Interviewer: What is the target?

Designer: It is a DUF2380 domain-containing protein from Fulvimarina, possibly just one domain of it.

Interviewer: We start from a 71-residue minibinder, and these are the sequences.

Target: MGWITYGTVGLALALSLTEAVPALAQAAENSRASVAVIGFDYSDSSGELEDQSAEHAERVAAFRRQLRDGIIASERFEAVELPCVETSGCTRGSARADHLLKEAREAGADYLVFGSIHKMSTLVGSGRVDVLDVERDRILIDRILSFRGDNDDAFARAAGFAAKDIVKTLAEGETARQREAGR

Starting binder: GKIKIDILEIPTDKDIKLIIVIRNFETGDTYDIFIFKDNSEIVAEVYDYKTKKEKKFTEEELKEFLKEVLN

Modelled complex:
Amino acid sequence: MGWITYGTVGLALALSLTEAVPALAQAAENSRASVAVIGFDYSDSSGELEDQSAEHAERVAAFRRQLRDGIIASERFEAVELPCVETSGCTRGSARADHLLKEAREAGADYLVFGSIHKMSTLVGSGRVDVLDVERDRILIDRILSFRGDNDDAFARAAGFAAKDIVKTLAEGETARQREAGR
Amino acid sequence: GKIKIDILEIPTDKDIKLIIVIRNFETGDTYDIFIFKDNSEIVAEVYDYKTKKEKKFTEEELKEFLKEVLN
């Protein structure tokens, strides 16, 4: 009678452990808040005569990607992409607000980032950056930034600055909510 | 007013503390003004749209320039 059926118990334990490991890994991946960054609107009131629209459209598209990448680089947030990003109409100025909110919710975004860039003059750009709390449908950040230069490097620096500002502000907001809720 | 002043208080550039755009719609004069704080000194760079040149200003020179332009 040395055959005790602990093999069955061992099998059940092995199955339980294998199910627990995937669940723990998935929970760790979902611990970070998700951020969706959509296209930025663009306007030009500089009065310059040269048609620069294609160059600016490409630079604004790069600004979105650089902003998203800067937020992800903090390792505090995960990126999600809204389906509309694949289209030319995925900006706050071109899309319906309820459609953007619906897409953000369906994508599982906690925050939605959008805004506009305005070429004010030959050397001066202005950027408006908004961050929406998707669950509460409430703006958390509404910031107007400025920068010197109408070139790739200037837009990249502005995107990096905006990313750092967003990460800092959202991280401080998360800490404040945790303090109020239980501490 | 025939003079518009835009003051942009959140420059993303490393050393720029303030960006000002001045437009005179009567004369067409337009200036981009970048204000820096360098070792506790205030200095500016002013781009003049008419001459298409950038000039550096001390704080006192900037004050005198602004008096002339905004007068």
């Amino acid at each position: 009678m040395g055959w005790i059926t602990y093999g069955t118990v061992g099998l059940a334990l092995a199955l339980s452990l294998t199910e627990a490991v995937p669940a723990l890994a998935q929970a760790a991946e979902n611990s970070r808040a998700s951020v969706a960054v959509i296209g930025f609107d663009y306007s030009d009131s500089s009065g310059e005569l040269e048609d620069q629209s294609a160059e600016h459209a490409e630079r604004v598209a790069a600004f979105r990607r650089q902003l998203r990448d800067g937020i992800i680089a903090s390792e505090r947030f995960e990126a999600v992409e809204l389906p509309c990003v694949e289209t030319s109409g995925c900006t706050r100025g071109s899309a319906r607000a309820d459609h953007l909110l619906k897409e953000a919710r369906e994508a599982g975004a906690d925050y939605l980032v959008f805004g506009s860039i305005h070429k004010m003059s030959t050397l001066v750009g202005s950027g408006r950056v908004d961050v929406l709390d998707v669950e509460r449908d409430r703006i958390l950040i509404d910031r107007i930034l400025s920068f010197r230069g109408d070139n790739d490097d200037a837009f990249a620096r502005a995107a990096g600055f905006a990313a750092k500002d967003i990460v800092k502000t959202l991280a401080e907001g998360e800490t404040a909510r945790q303090r109020e809720a239980g501490r | 007013g025939k003079i518009k002043i835009d003051i942009l208080e959140i420059p993303t550039d490393k050393d720029i503390k303030l960006i000002i755009v001045i437009r005179n719609f009567e004369t067409g004069d337009t200036y981009d003004i970048f204000i820096f704080k360098d070792n506790s000194e205030i200095v500016a760079e002013v781009y003049d749209y008419k001459t298409k040149k950038e000039k550096k200003f001390t704080e006192e020179e900037l004050k005198e320039f602004l008096k002339e332009v905004l007068n």

Where is the site?

Designer: It spans the target's strand and loop residues from Met120 to Val124, a strand from Leu145 to Arg148, helical Arg157, Ala158 and Phe161, and a loop from Ser45 to Glu48. All structures and outcomes here are computed, not measured, with each effect drawn from comparing predicted interfaces.

Interviewer: What do the binder swaps Thr12Val and Val21Ile do to predicted binding?

Designer: They strengthen it. In a binder loop, Val12 keeps threonine's backbone hydrogen bond with target Ser146 and its packing against Leu145, Ala158 and Phe161. It gives up the hydroxyl's bond to Ser146 but adds contact with Phe147. On the binder's second strand, Ile21 reaches beyond target Val124 to Met120 and Ser121. Both plausibly improve the nonpolar fit, though I can't divide the credit. This mutant becomes the running best.

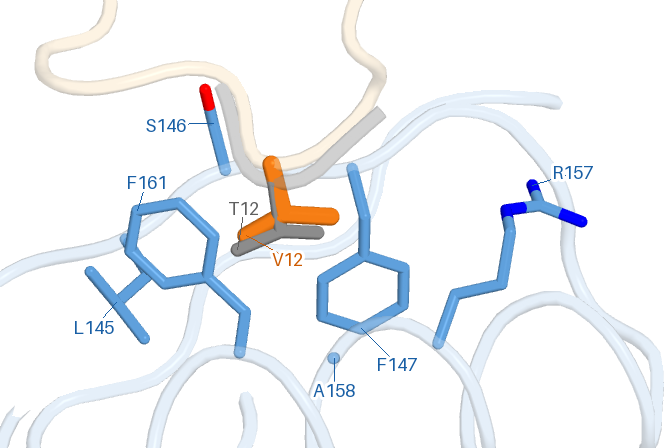
Thr12Val near target Leu145, Ser146, Phe147 and Phe161, with the old side chain gray, the new one orange and target residues blue. Here and below, any dashes link polar atoms that lie close in one sampled model; the text follows the consensus of the predictions, so the two can differ.

Interviewer: Is the running best improved by Leu8Pro with Asp32Tyr?

Designer: It appears not; predicted binding is far worse, and the binder can't be placed reliably. Leu8, on its first strand, normally lies against target Met120 and Ser146. Asp32, on its third, hydrogen-bonds to Ser121 and the Leu123 backbone. Proline may distort the strand, and tyrosine may be too bulky for those bonds. Neither is kept.

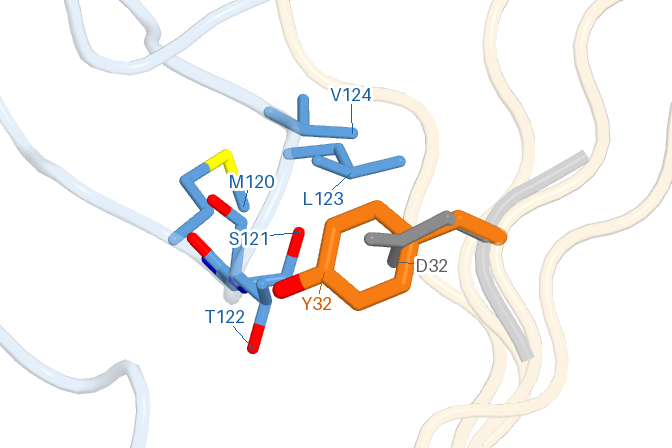
Asp32Tyr laid onto the earlier design's pose, beside target Met120 through Val124.

Interviewer: Tell me what Asp6Asn with Ile10Asp does to predicted affinity.

Designer: It raises it. Asn6, on the first strand, touches target Met120 as aspartate did. In the loop, Asp10 only grazes Ser146, losing isoleucine's backbone bond there and its packing against Arg143, Leu145 and Phe161. Binder Asp13 gains contact with target Phe147 and Arg148, while binder Glu9 and Ile19 lose contacts with Ser146. The loop may settle differently, but the contacts don't really explain the gain. Both swaps join the running best.

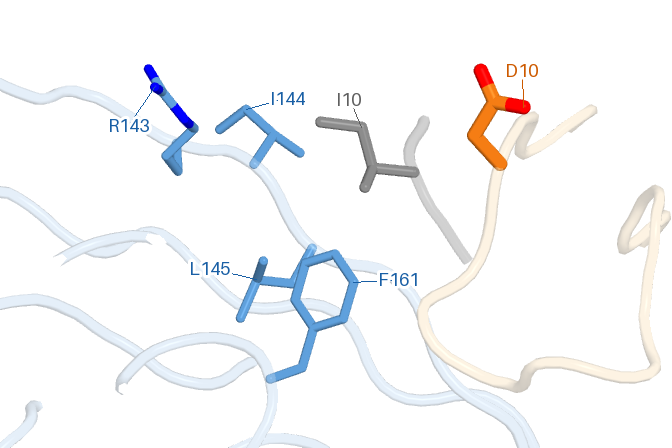
Ile10Asp with target Arg143, Ile144, Leu145 and Phe161.

Interviewer: For Glu45Gly with Tyr47Phe, which way does predicted binding move?

Designer: Sharply downward, with no dependable pose. Both sit on the binder's fourth strand, where Glu45 forms a salt bridge with target Arg148 and Tyr47 rests on Thr122 and Leu123. Phenylalanine keeps the ring, whereas glycine removes the charge and may loosen the strand. I suspect the glycine, but the pair can't prove that. Both are dropped.

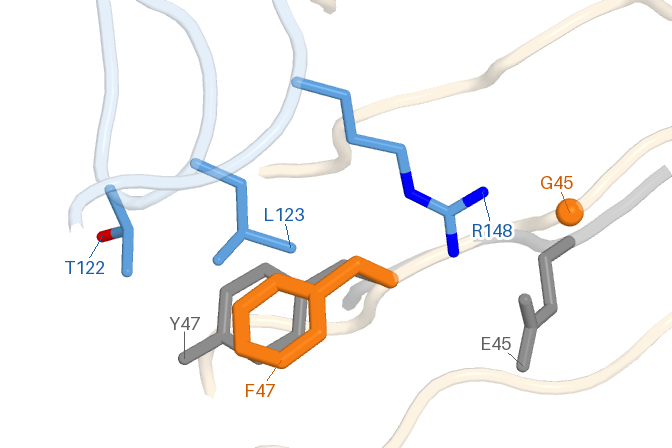
Tyr47Phe and Glu45Gly with target Thr122, Leu123 and Arg148.

Interviewer: Suppose Tyr49Arg were present. Would you expect a poorer binder?

Designer: No, the prediction is a better one. Tyr49, in a binder loop, hydrogen-bonds to target Ser121 and the backbone of Thr122, which it also leans on. Arginine trades these for a bond to the Ser46 backbone. Its long, flexible hydrogen-bond donor seems suited to reaching that other target loop. The running best now includes Arg49.

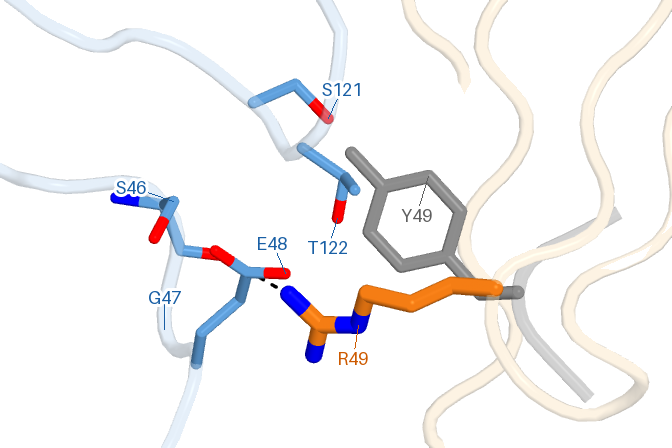
Tyr49Arg with target Ser46, Gly47, Glu48, Ser121 and Thr122.

Interviewer: Is Val12Met with Asp32Leu likely to gain or lose affinity?

Designer: It is predicted to lose a great deal, and the pose becomes uncertain. Methionine may be too long for valine's place among target Leu145, Phe147 and Phe161. Leucine is roughly aspartate's shape, but its side chain can't hydrogen-bond to Ser121 or Leu123. Either could be responsible, and the running best stands.

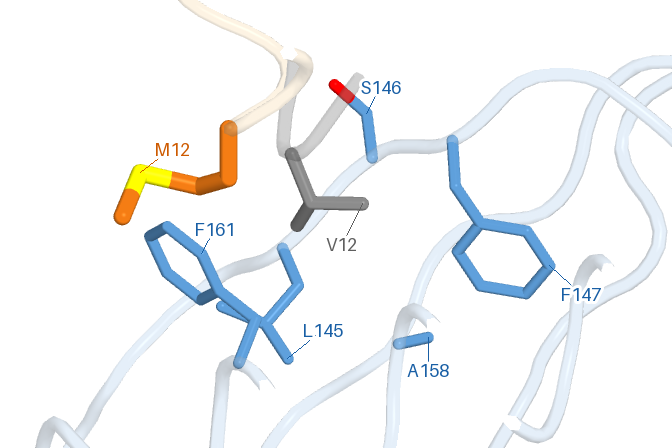
Val12Met laid onto the earlier design's pose, near target Leu145, Phe147, Ala158 and Phe161.

Interviewer: What do Leu8Arg and Glu45Asp do to binding in the model?

Designer: They weaken it greatly, leaving no trustworthy arrangement. Arginine puts a charge where leucine covers target Met120. Aspartate keeps the negative charge at binder position 45 but is one carbon shorter, so it may fall short of target Arg148. Their effects can't be separated, and neither goes forward.

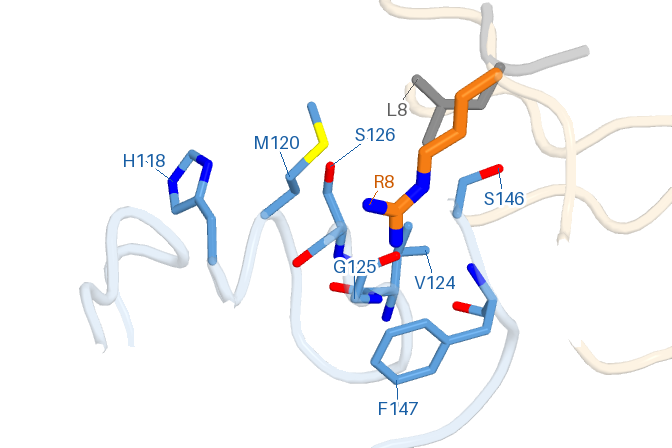
Leu8Arg laid onto the earlier design's pose, near target His118, Met120, Val124 and Ser146.

Interviewer: Does Glu54Asp improve the binder?

Designer: It appears not; computed binding worsens badly. Glu54, on the binder's fifth strand, touches target Leu123 and forms a salt bridge with Arg148. Asp54 holds no lasting contact with the target. Since the charge is unchanged, I infer that reach is what matters here. Glutamate stays.

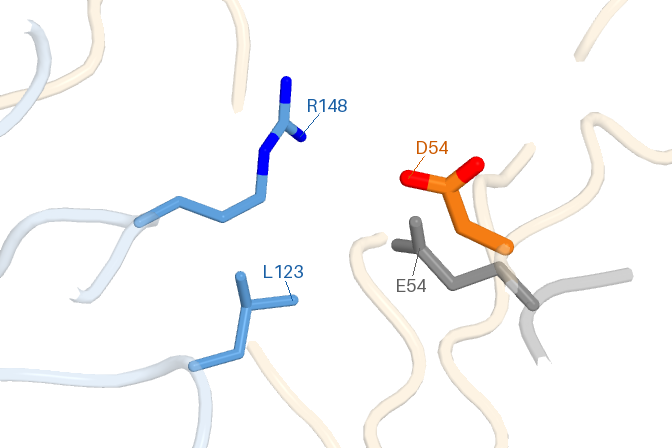
Glu54Asp with target Leu123 and Arg148.

Interviewer: Tell me how Val12Leu with Asp13Asn affects predicted affinity.

Designer: It lowers it steeply, and the model can't settle on a complex. Leucine branches farther from the backbone than valine, which may alter the fit against target Phe147 and Phe161. Next door in the loop, Asp13 forms a salt bridge with target Arg157, which neutral asparagine can't do. This mutant doesn't say which matters more, and it is set aside.

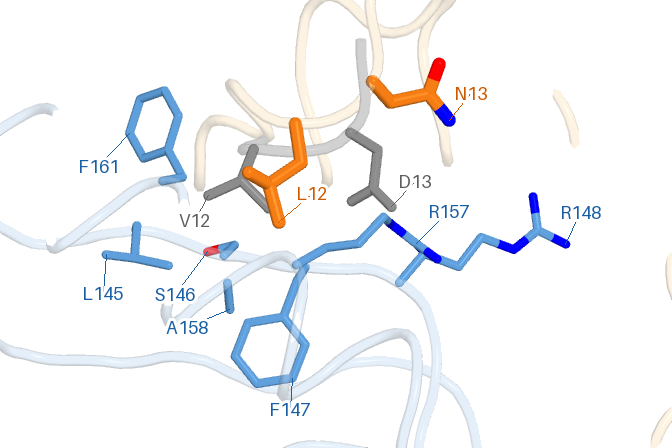
Val12Leu and Asp13Asn with target Leu145 through Arg148, Arg157 and Phe161.

Interviewer: For Pro11His with Val12Trp, what is the direction of any predicted change?

Designer: Downward, by a wide margin. His11 presses against target Ser146, which proline only brushed. Trp12 keeps the backbone bond to Ser146 and contact with Leu145 and Phe161, but exchanges Phe147 for Ala162. Binder Asp13 also stops packing against Arg148, although Ile19 and Arg49 gain contacts. The large ring may displace the loop, or losing proline may relax it. Neither swap is kept.

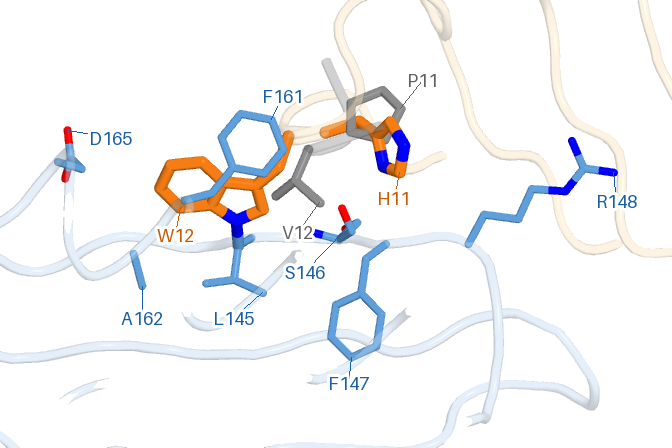
Val12Trp and Pro11His with target Leu145 through Arg148, Phe161, Ala162 and Asp165.

Interviewer: Suppose we had Leu8His with Asp32Tyr. Would the model call that a poorer binder?

Designer: Yes, a far poorer one, with no reliable placement. Histidine brings a polar ring to leucine's spot on target Met120, and tyrosine again replaces the small acid that bonds to Ser121 and Leu123. Both positions change together, so blame remains open. The running best is unchanged.

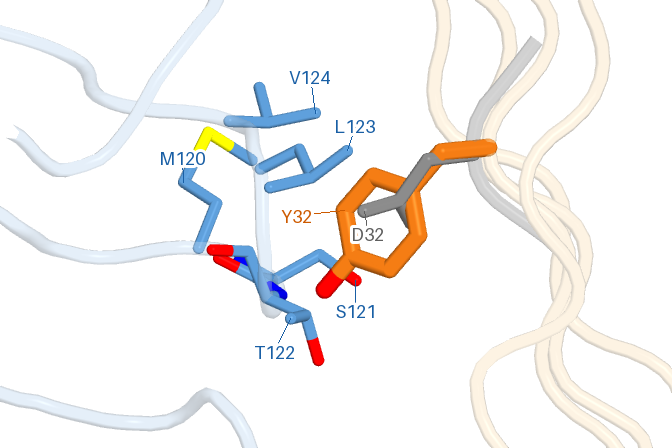
Asp32Tyr laid onto the earlier design's pose, with target Ser121, Leu123 and their neighbors.

Interviewer: Assess Glu9Thr with Ile21Phe for an expected gain or loss of affinity.

Designer: A large loss is expected. Position 9, on the first strand, only skims target Ser146 with either side chain. Phe21 still meets Met120 and Val124 but loses Ser121, and binder Asn6 loses Met120. A rigid ring may fit less well than isoleucine, though these modest changes don't fully explain the drop. Both are discarded.

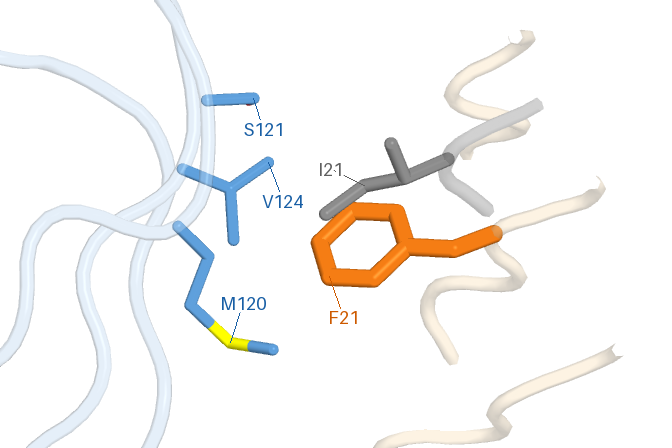
Ile21Phe with target Met120, Ser121 and Val124.

Interviewer: What does Leu8Gln alone do to predicted binding?

Designer: It weakens it severely, and no convincing pose remains. Glutamine is close to leucine in size but polar, so the contact with target Met120 and Ser146 probably needs a nonpolar side chain. That also fits the mutants carrying proline, arginine and histidine here, none of which offers leucine's greasy reach. Leu8 stays.

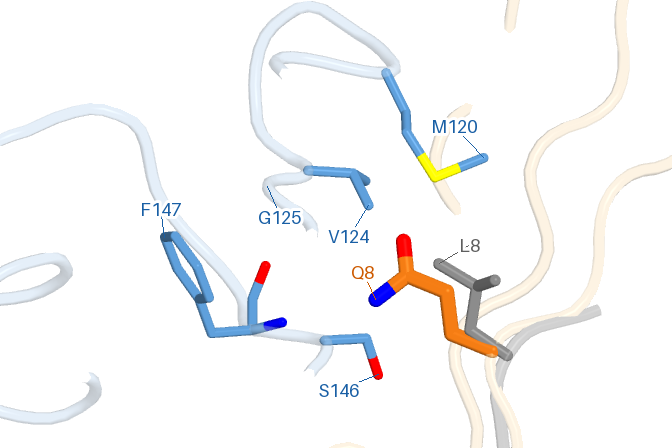
Leu8Gln laid onto the earlier design's pose, near target Met120, Val124, Ser146 and Phe147.

Interviewer: Is the binder improved by Val12Ile?

Designer: It appears not; predicted binding is about the same. Ile12 keeps all of valine's contacts and also touches target Ala158, while binder Pro11 sits closer against Ser146. Like valine, isoleucine branches right next to the backbone. That shape may suit this spot better than methionine, leucine or tryptophan, although those appear only alongside other swaps. The running best keeps valine.

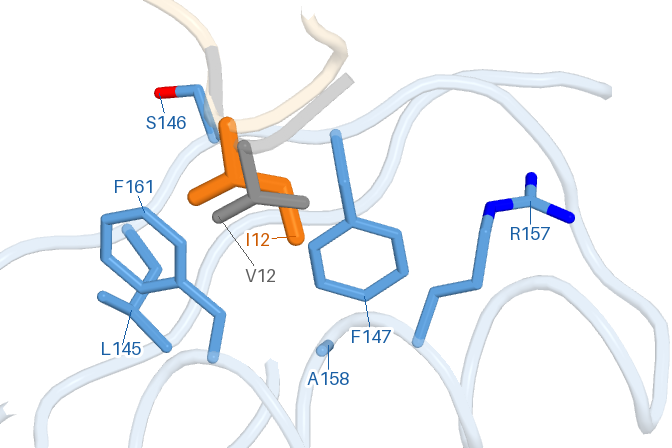
Val12Ile with target Leu145, Phe147, Ala158 and Phe161.

Interviewer: Tell me what Asp13Asn by itself does to predicted affinity.

Designer: It lowers it greatly, and the pose is again in doubt. Asp13 lies against target Phe147 and Arg148, hydrogen-bonds to the Arg148 backbone and pairs with Arg157. Asparagine has nearly the same shape, so the lost charge is the likely cause. This swap could account for the earlier loss with Val12Leu, leaving leucine's own effect unknown. Aspartate stays.

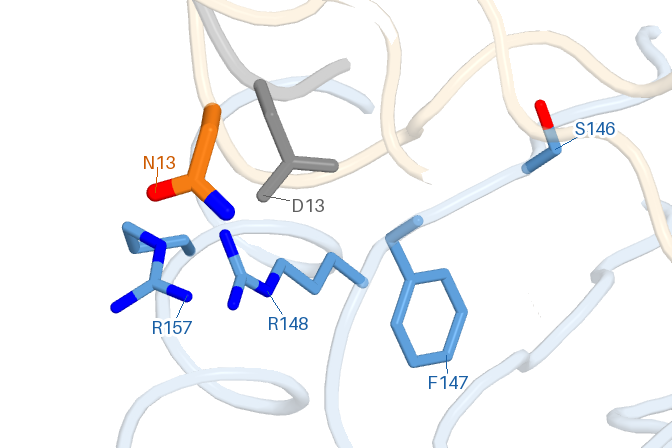
Asp13Asn laid onto the earlier design's pose, with target Ser146, Phe147, Arg148 and Arg157.

Interviewer: Which design is best overall?

Designer: The one carrying Asp6Asn, Ile10Asp, Thr12Val, Val21Ile and Tyr49Arg. It is predicted to bind far better than the starting design, and its interface is modelled with confidence.

Final binder: GKIKINILEDPVDKDIKLIIIIRNFETGDTYDIFIFKDNSEIVAEVYDRKTKKEKKFTEEELKEFLKEVLN

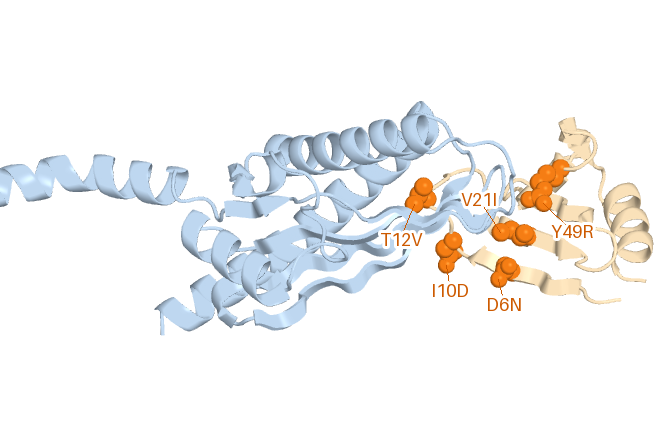
The whole final complex, with the target pale blue, the binder pale orange and side chains that differ from the start as orange spheres.

Interviewer: What does this target want from a binder?

Designer: The predictions favor nonpolar packing flanked by well-placed acids. Binder Leu8 and Ile21 cover target Met120, while Ile19, Phe34 and Tyr47 line the stretch from Thr122 to Val124. Valine or isoleucine at binder position 12 fits against target Leu145, Phe147 and Phe161, with its backbone bonded to Ser146.

Among the binder's polar residues, Asp13 pairs with target Arg157, Glu45 and Glu54 with Arg148, and Asp32 bonds to Ser121 and the Leu123 backbone. Arginine is favored over tyrosine at position 49, where it reaches the target's Ser46 backbone.

The clearest things to avoid are a polar side chain at binder position 8, a neutral one at 13 and a shorter acid at 54. The predictions also caution against aromatic rings at 12 and 21 and against replacing Asp32 or Glu45, though that evidence comes only from paired swaps.